An aspartate set among helical leucines and isoleucines marks the binding site on this DUF86 domain-containing protein from Rhizobiaceae, offering hydrogen bonds beside a hydrophobic surface.

The target sequence is: MARDATPALADILEAIELIEKALANKSRDEFQQDQILKLAIQRAIEIISEASKHIPSELLQHAPEIPWRSIRAIGNILRHEYHHIADDVIWDLTQHDLPPLKAAVLTLQKITLNK

The starting design, a 76-residue minibinder, is: SNAGNIPFHFIALYIYAEMRESGALEEIESEEQVEAAARANVEKFNREDGGYTEEQLEAIAELLIHFVRYAFRRRQ

Co-folded model of the target and the binder:
Amino acid sequence: MARDATPALADILEAIELIEKALANKSRDEFQQDQILKLAIQRAIEIISEASKHIPSELLQHAPEIPWRSIRAIGNILRHEYHHIADDVIWDLTQHDLPPLKAAVLTLQKITLNK
Amino acid sequence: SNAGNIPFHFIALYIYAEMRESGALEEIESEEQVEAAARANVEKFNREDGGYTEEQLEAIAELLIHFVRYAFRRRQ
């Protein structure tokens, strides 16, 4: 393997943790009414998407429940302004999709360390 | 399989983006076409990526219908 997954996994975790901190004690309504917060969350999701492109496919096989192809593609999706139209979708993604992604990335980190 | 434990929002957004990039969203001419268009594209996704149960595909379809209906109404 010529590429080390450690930085990519760390970048994903940092971005998830940033989203968690930014949304702590926020309601859906507060999120929807804060344009700067929405842009920050969208950018953090783009970072997750870009970093996921650098995880070797062999490692991804250890978290097959995660839709890695969709995650790698989401950065392009956000550039086409879909997320701007569907704020409740971004909110629901942060509340429902990020926790299992975080758990999977932590698992991949452990596998990387045991190599 | 547990539909709530899978990151379905990432999947539904991916399918939505494919529909937009292919022009499928612009081809929807009425509210009545939304569900059929969404379900056709979930079926296409499953043919390409596979491995989802009927319950998971229904959960994805429900999210995608919501996204497509929302986008259609905003164009009106």
């Amino acid at each position: 393997m010529a590429r080390d997954a450690t930085p990519a996994l760390a970048d994903i975790l940092e971005a998830i943790e940033l989203i968690e901190k930014a949304l702590a004690n926020k309601s859906r309504d507060e999120f929807q009414q804060d344009q700067i917060l929405k842009l920050a969350i969208q950018r953090a999701i783009e970072i997750i998407s870009e970093a996921s492109k650098h995880i070797p496919s062999e490692l991804l096989q250890h978290a097959p429940e995660i839709p890695w192809r969709s995650i790698r593609a989401i950065g392009n999706i956000l550039r086409h302004e879909y997320h701007h139209i569907a704020d409740d979708v971004i909110w629901d993604l942060t509340q429902h999709d990020l926790p299992p992604l975080k758990a999977a990335v932590l698992t991949l980190q452990k596998i990387t360390l045991n190599k | 399989s547990n539909a709530g434990n899978i990151p379905f929002h990432f999947i539904a957004l991916y399918i939505y983006a494919e529909m937009r990039e292919s022009g499928a969203l612009e081809e929807i001419e009425s509210e009545e076409q939304v569900e059929a268009a969404a379900r056709a594209n979930v079926e296409k996704f499953n043919r390409e990526d596979g491995g989802y149960t009927e319950e998971q595909l229904e959960a994805i379809a429900e999210l995608l219908i919501h996204f497509v209906r929302y986008a259609f109404r905003r164009r009106q």

Every structure below is computed, and every gain, loss or tie is an estimate rather than a measurement.

At the start, that aspartate, Asp97, hydrogen-bonds with His9 and Phe10 in the binder's first helix. The binder's second helix supplies a salt bridge to target Arg69, and its third lies along target Ala86, Asp88 and Val89. Each round mutates the baseline, the best binder design so far.

## Round 1: Positions 10 and 52

Phe10Ile/Tyr52Ile performs about as well as the starting design in silico and is set aside. Like phenylalanine, binder Ile10 contacts target Ile71, Ile74 and Leu93 and keeps the backbone hydrogen bond with Asp97, but it trades Leu98 for Ser70. In a binder loop, position 52 gives up only a glancing contact with target Pro67.

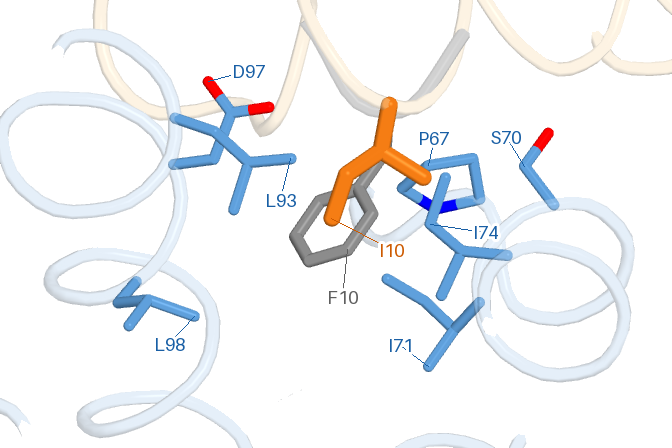
Phe10Ile is shown with the old side chain gray, the new one orange, and target residues including Ile71, Leu93 and Asp97 blue. Dashes in these pictures mark polar contacts in a single prediction; the text follows the consensus of the predictions, so the two can differ.

## Round 2: Position 63

Leu63Val outperforms the baseline in silico and is carried forward. Neither side chain, in the binder's third helix, steadily touches the target, so direct contacts do not explain the gain. Binder Pro7 newly meets target Pro100, and binder Phe67 meets target Ile85, suggesting that the smaller valine lets the binder settle differently.

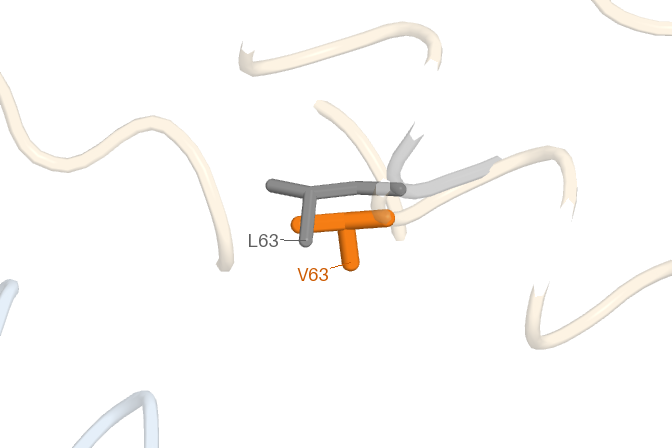
Leu63Val is shown with no target residue close enough to be drawn.

## Round 3: Position 49

Asp49Val makes no clear computed difference, and the baseline stands. Binder Asp49, in the second helix, forms a salt bridge with target Arg69, whereas uncharged valine only grazes it. This charge pair may contribute little, as often happens when water competes for both partners.

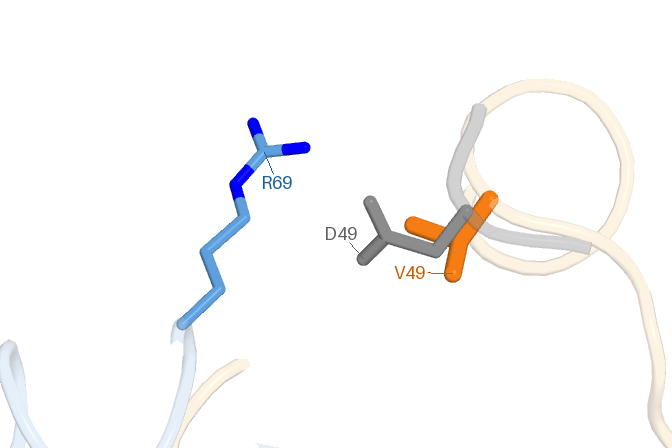
Asp49Val is shown beside target Arg69.

## Round 4: Positions 8 and 67

Phe8Lys/Phe67Leu outperforms the baseline by a wide margin in silico, and both mutations are kept. In the first helix, binder Phe8 rests against target His96 and has a backbone hydrogen bond with Asp97; lysine merely brushes Asp97. In the third helix, binder Phe67 contacts target His84, Ile85 and Ala86, while leucine sits against Val89.

Elsewhere, binder Phe10, Tyr16 and Tyr70 gain target Leu101, Ile77 and Ile85, respectively, while binder Pro7 loses target Ile66 and Pro100. Lysine may suit a position near solvent, and leucine may fit more easily, but this round cannot apportion the credit.

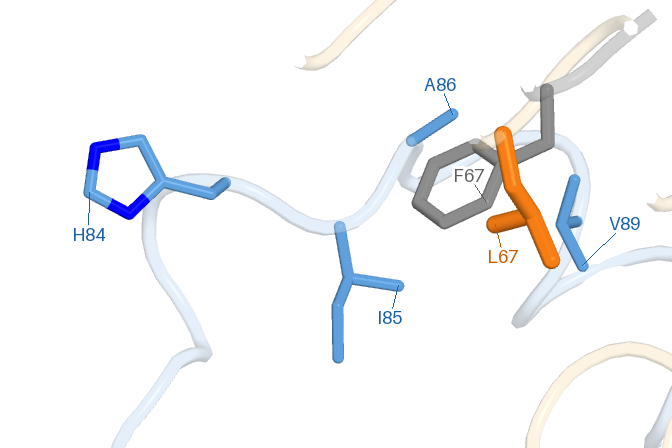
Phe67Leu is shown with target His84, Ile85, Ala86 and Val89.

## Round 5: Position 49

Asp49Val, tried on the new baseline, again comes out about level and is not kept. The salt bridge with target Arg69 once more dwindles to a faint contact, supporting the inference that it is dispensable.

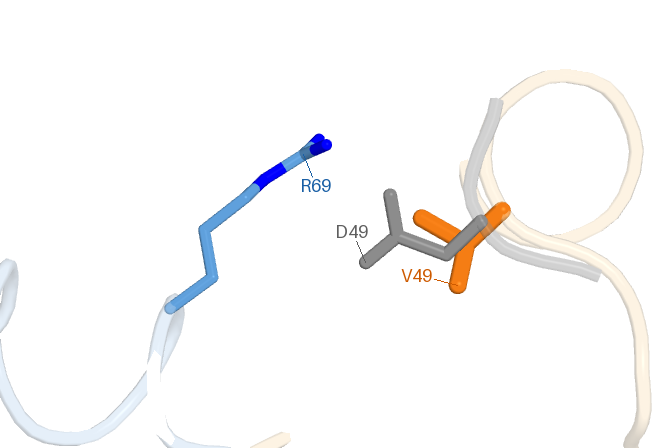
Asp49Val appears next to target Arg69.

## Round 6: Position 10

Phe10Trp roughly matches the baseline in silico, so phenylalanine stays. The larger ring reaches target Ile45 and Pro67 and preserves most existing contacts, but loses Leu101; binder Pro7 also parts from target Asp97. The site appears to accommodate extra bulk without rewarding it.

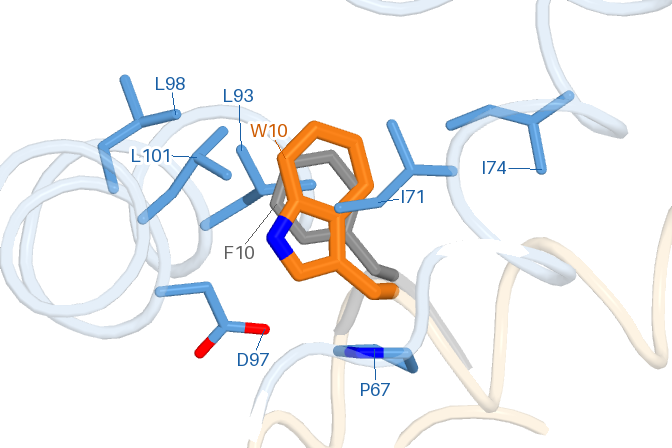
Phe10Trp is shown among target residues including Pro67, Ile71, Leu93 and Leu101.

## Round 7: Position 10

With Phe10Tyr, computed performance is essentially unchanged, and the baseline is retained. Tyrosine keeps phenylalanine's partners except target Leu101, while binder His9 gains target Val89. The added hydroxyl seems tolerated, though it makes no new hydrogen bond to the target.

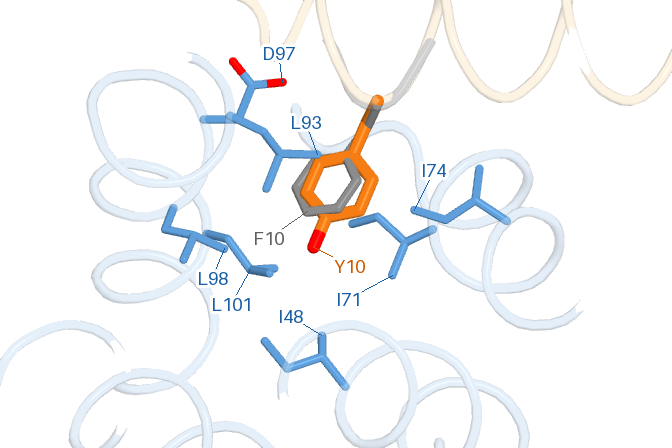
Phe10Tyr is shown with target residues including Ile48, Ile71, Leu98 and Leu101.

## Round 8: Position 70

Tyr70Arg is neutral in silico and is left behind. Binder Tyr70, in the third helix, lies across target His84, Ile85 and Ala86; arginine retains Ala86 and hydrogen-bonds to the His84 backbone. Binder Leu13 and Arg20 gain contacts while binder Tyr16 and His66 lose some, so the exchanges plausibly cancel.

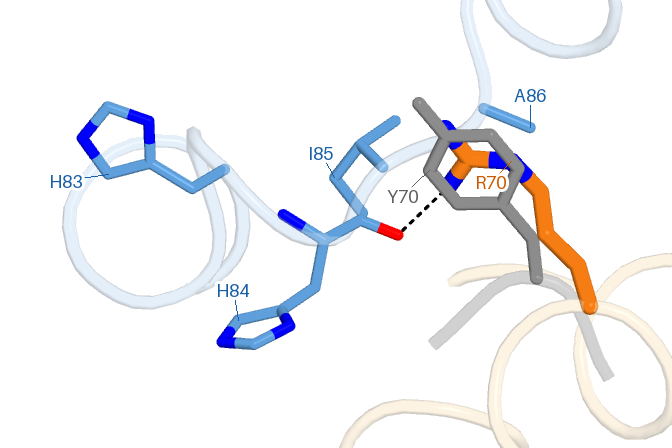
Tyr70Arg is shown beside target His83, His84, Ile85 and Ala86.

## Round 9: Position 14

Tyr14Gly outperforms the baseline in silico and becomes part of it. Binder Tyr14, in the first helix, hydrogen-bonds to target Arg69 and leans on Ser70 and Ala73; glycine only skims Ser70, Ala73 and Ile74. However, binder His9, Leu13 and Ala17 now reach target Val89, Ile77 and Ala73, respectively. Although glycine usually destabilizes helices, removing the ring may let this one lie closer to the target.

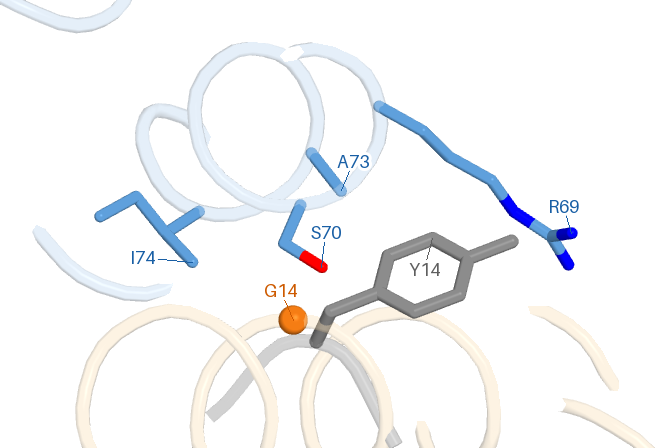
Tyr14Gly is shown facing target Arg69, Ser70, Ala73 and Ile74.

## Round 10: Position 67

Leu67Phe underperforms in silico, so leucine remains. Phenylalanine keeps leucine's contact with target Val89 and adds Ile85 and Ala86, yet binder His9, Arg20 and His66 lose target Val89, Ile77 and Ala86, respectively. The rigid ring may prop the surfaces apart. This single reversal indicates that leucine contributes to the gain in round 4, though it leaves the role of binder Lys8 unresolved.

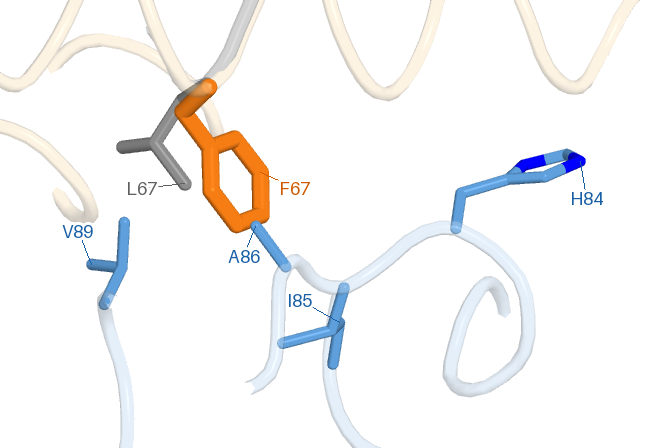
Leu67Phe is shown with target His84, Ile85, Ala86 and Val89.

## Round 11: Positions 16 and 74

Tyr16Leu/Arg74Ala finishes about even with the baseline, and neither mutation is adopted. In the first helix, binder Leu16 preserves tyrosine's contact with target Ile77. In the third, binder Arg74 touches target His83 and His84 and hydrogen-bonds to the His83 backbone, while alanine retains only His84. Binder Leu13 shifts from target Ile77 to Ile85, and binder Arg20 gains target His80, perhaps offsetting the loss.

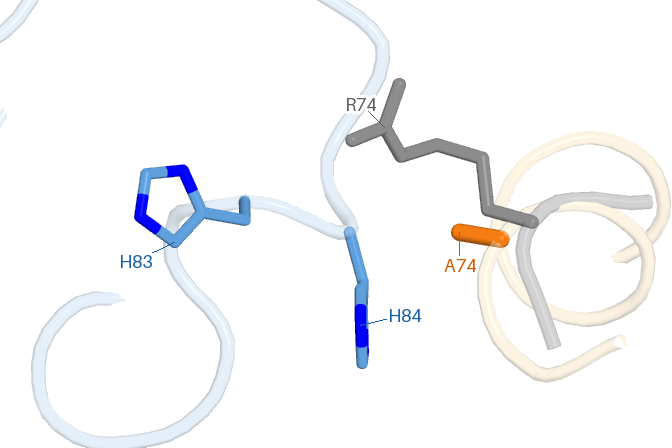
Arg74Ala is shown near target His83 and His84.

## Round 12: Position 11

Ile11Leu has little computed effect, and isoleucine stays. Both isomers contact target Pro67 from the binder's first helix, suggesting that this loop proline accepts either branching pattern.

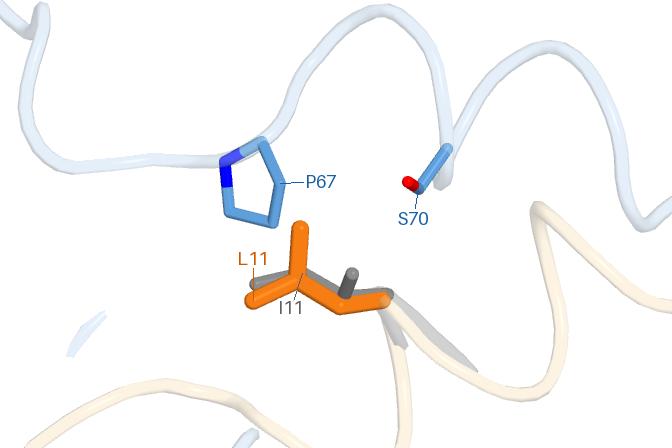
Ile11Leu is shown beside target Pro67 and Ser70.

## Round 13: Position 71

Ala71Gln neither outperforms nor underperforms in silico, leaving the baseline in place. From the binder's third helix, alanine scarcely reaches target His84, whereas the longer glutamine rests against it. Binder Arg74 meanwhile loses its packing against target His83, which may cancel any benefit.

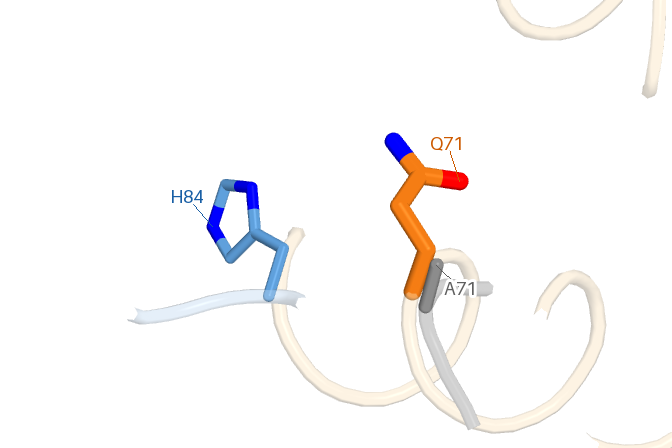
Ala71Gln is shown next to target His84.

## Round 14: Position 10

Phe10His is on a par with the baseline in silico and is not retained. The smaller, more polar ring keeps target Ile71, Leu93 and Asp97 but loses Ile74, Leu98 and Leu101. The backbone hydrogen bond persists, and a new hydrogen bond between binder Tyr16 and target Glu81 may help compensate.

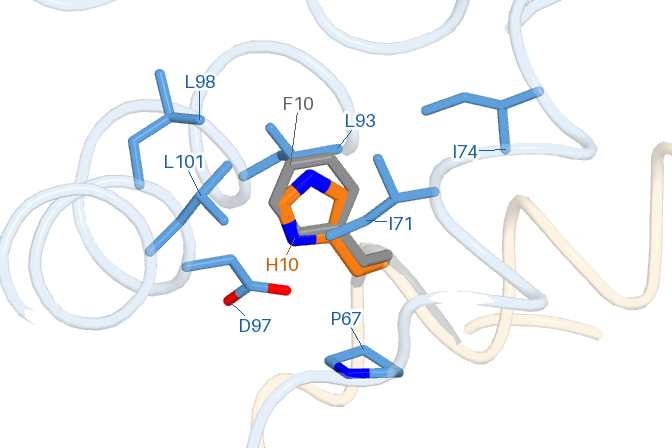
Phe10His is shown among target residues including Ile71, Ile74, Leu93 and Asp97.

## Round 15: Position 10

Phe10Tyr, now alongside binder Gly14, again roughly ties with the baseline, which stands. This time tyrosine preserves all of phenylalanine's partners, including target Leu101, although binder Arg74 loses packing against target His83. The two rings appear largely interchangeable here.

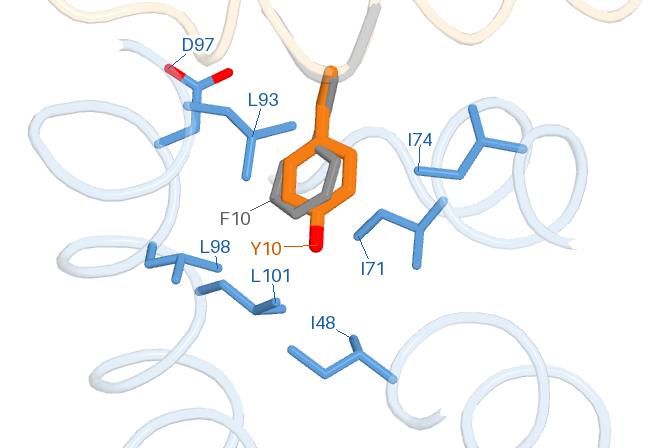
Phe10Tyr appears with target residues including Ile71, Leu93, Asp97 and Leu101.

## Round 16: Positions 8 and 49

Lys8Met/Asp49Ser brings no clear change in silico and is set aside. Binder Met8, like lysine, only brushes target Asp97, and binder Ser49 replaces the salt bridge to target Arg69 with a hydrogen bond. Neither binder charge seems essential, at least when both are removed together.

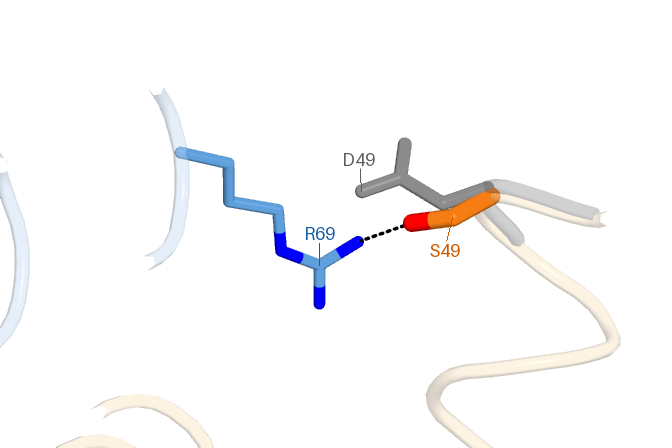
Asp49Ser is shown beside target Arg69.

## The resulting design

The best design carries Phe8Lys/Tyr14Gly/Leu63Val/Phe67Leu. It far outperforms the start in silico, and its interface is predicted with confidence.

Its sequence is: SNAGNIPKHFIALGIYAEMRESGALEEIESEEQVEAAARANVEKFNREDGGYTEEQLEAIAEVLIHLVRYAFRRRQ

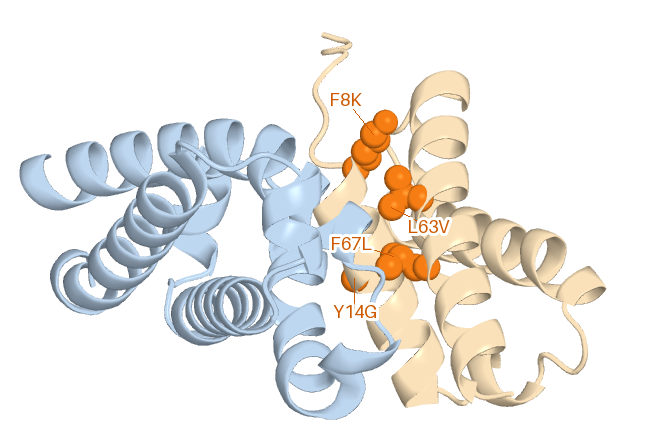
The final complex shows the target in pale blue and the binder in pale orange, with side chains that differ from the start as orange spheres.

The predictions favor a first helix lying close to the target's hydrophobic surface, with binder His9 and Phe10 hydrogen-bonded to target Asp97. Binder position 10, facing target Ile71 and Leu93, accepts several rings, and isoleucine in a paired mutation; all keep the backbone hydrogen bond, and none improves on phenylalanine. Nonpolar binder Ile11, Leu13 and Ala17 cover target Pro67, Ala73, Ile74 and Ile77. On the binder's third helix, the models prefer compact aliphatic side chains, Val63 and Leu67, which both end up against target Val89.

Polar contacts complete the modelled interface: binder Glu18, Glu48 and Asp49 pair with target Arg69, binder Arg20 and Arg75 with target Glu81, and binder His66 with target Asp88. Of these, only position 49 is varied, and it needs no charge. What the predictions disfavor is bulk that appears to hold neighboring residues away from the target: glycine is preferred to tyrosine at binder position 14, and leucine to phenylalanine at 67.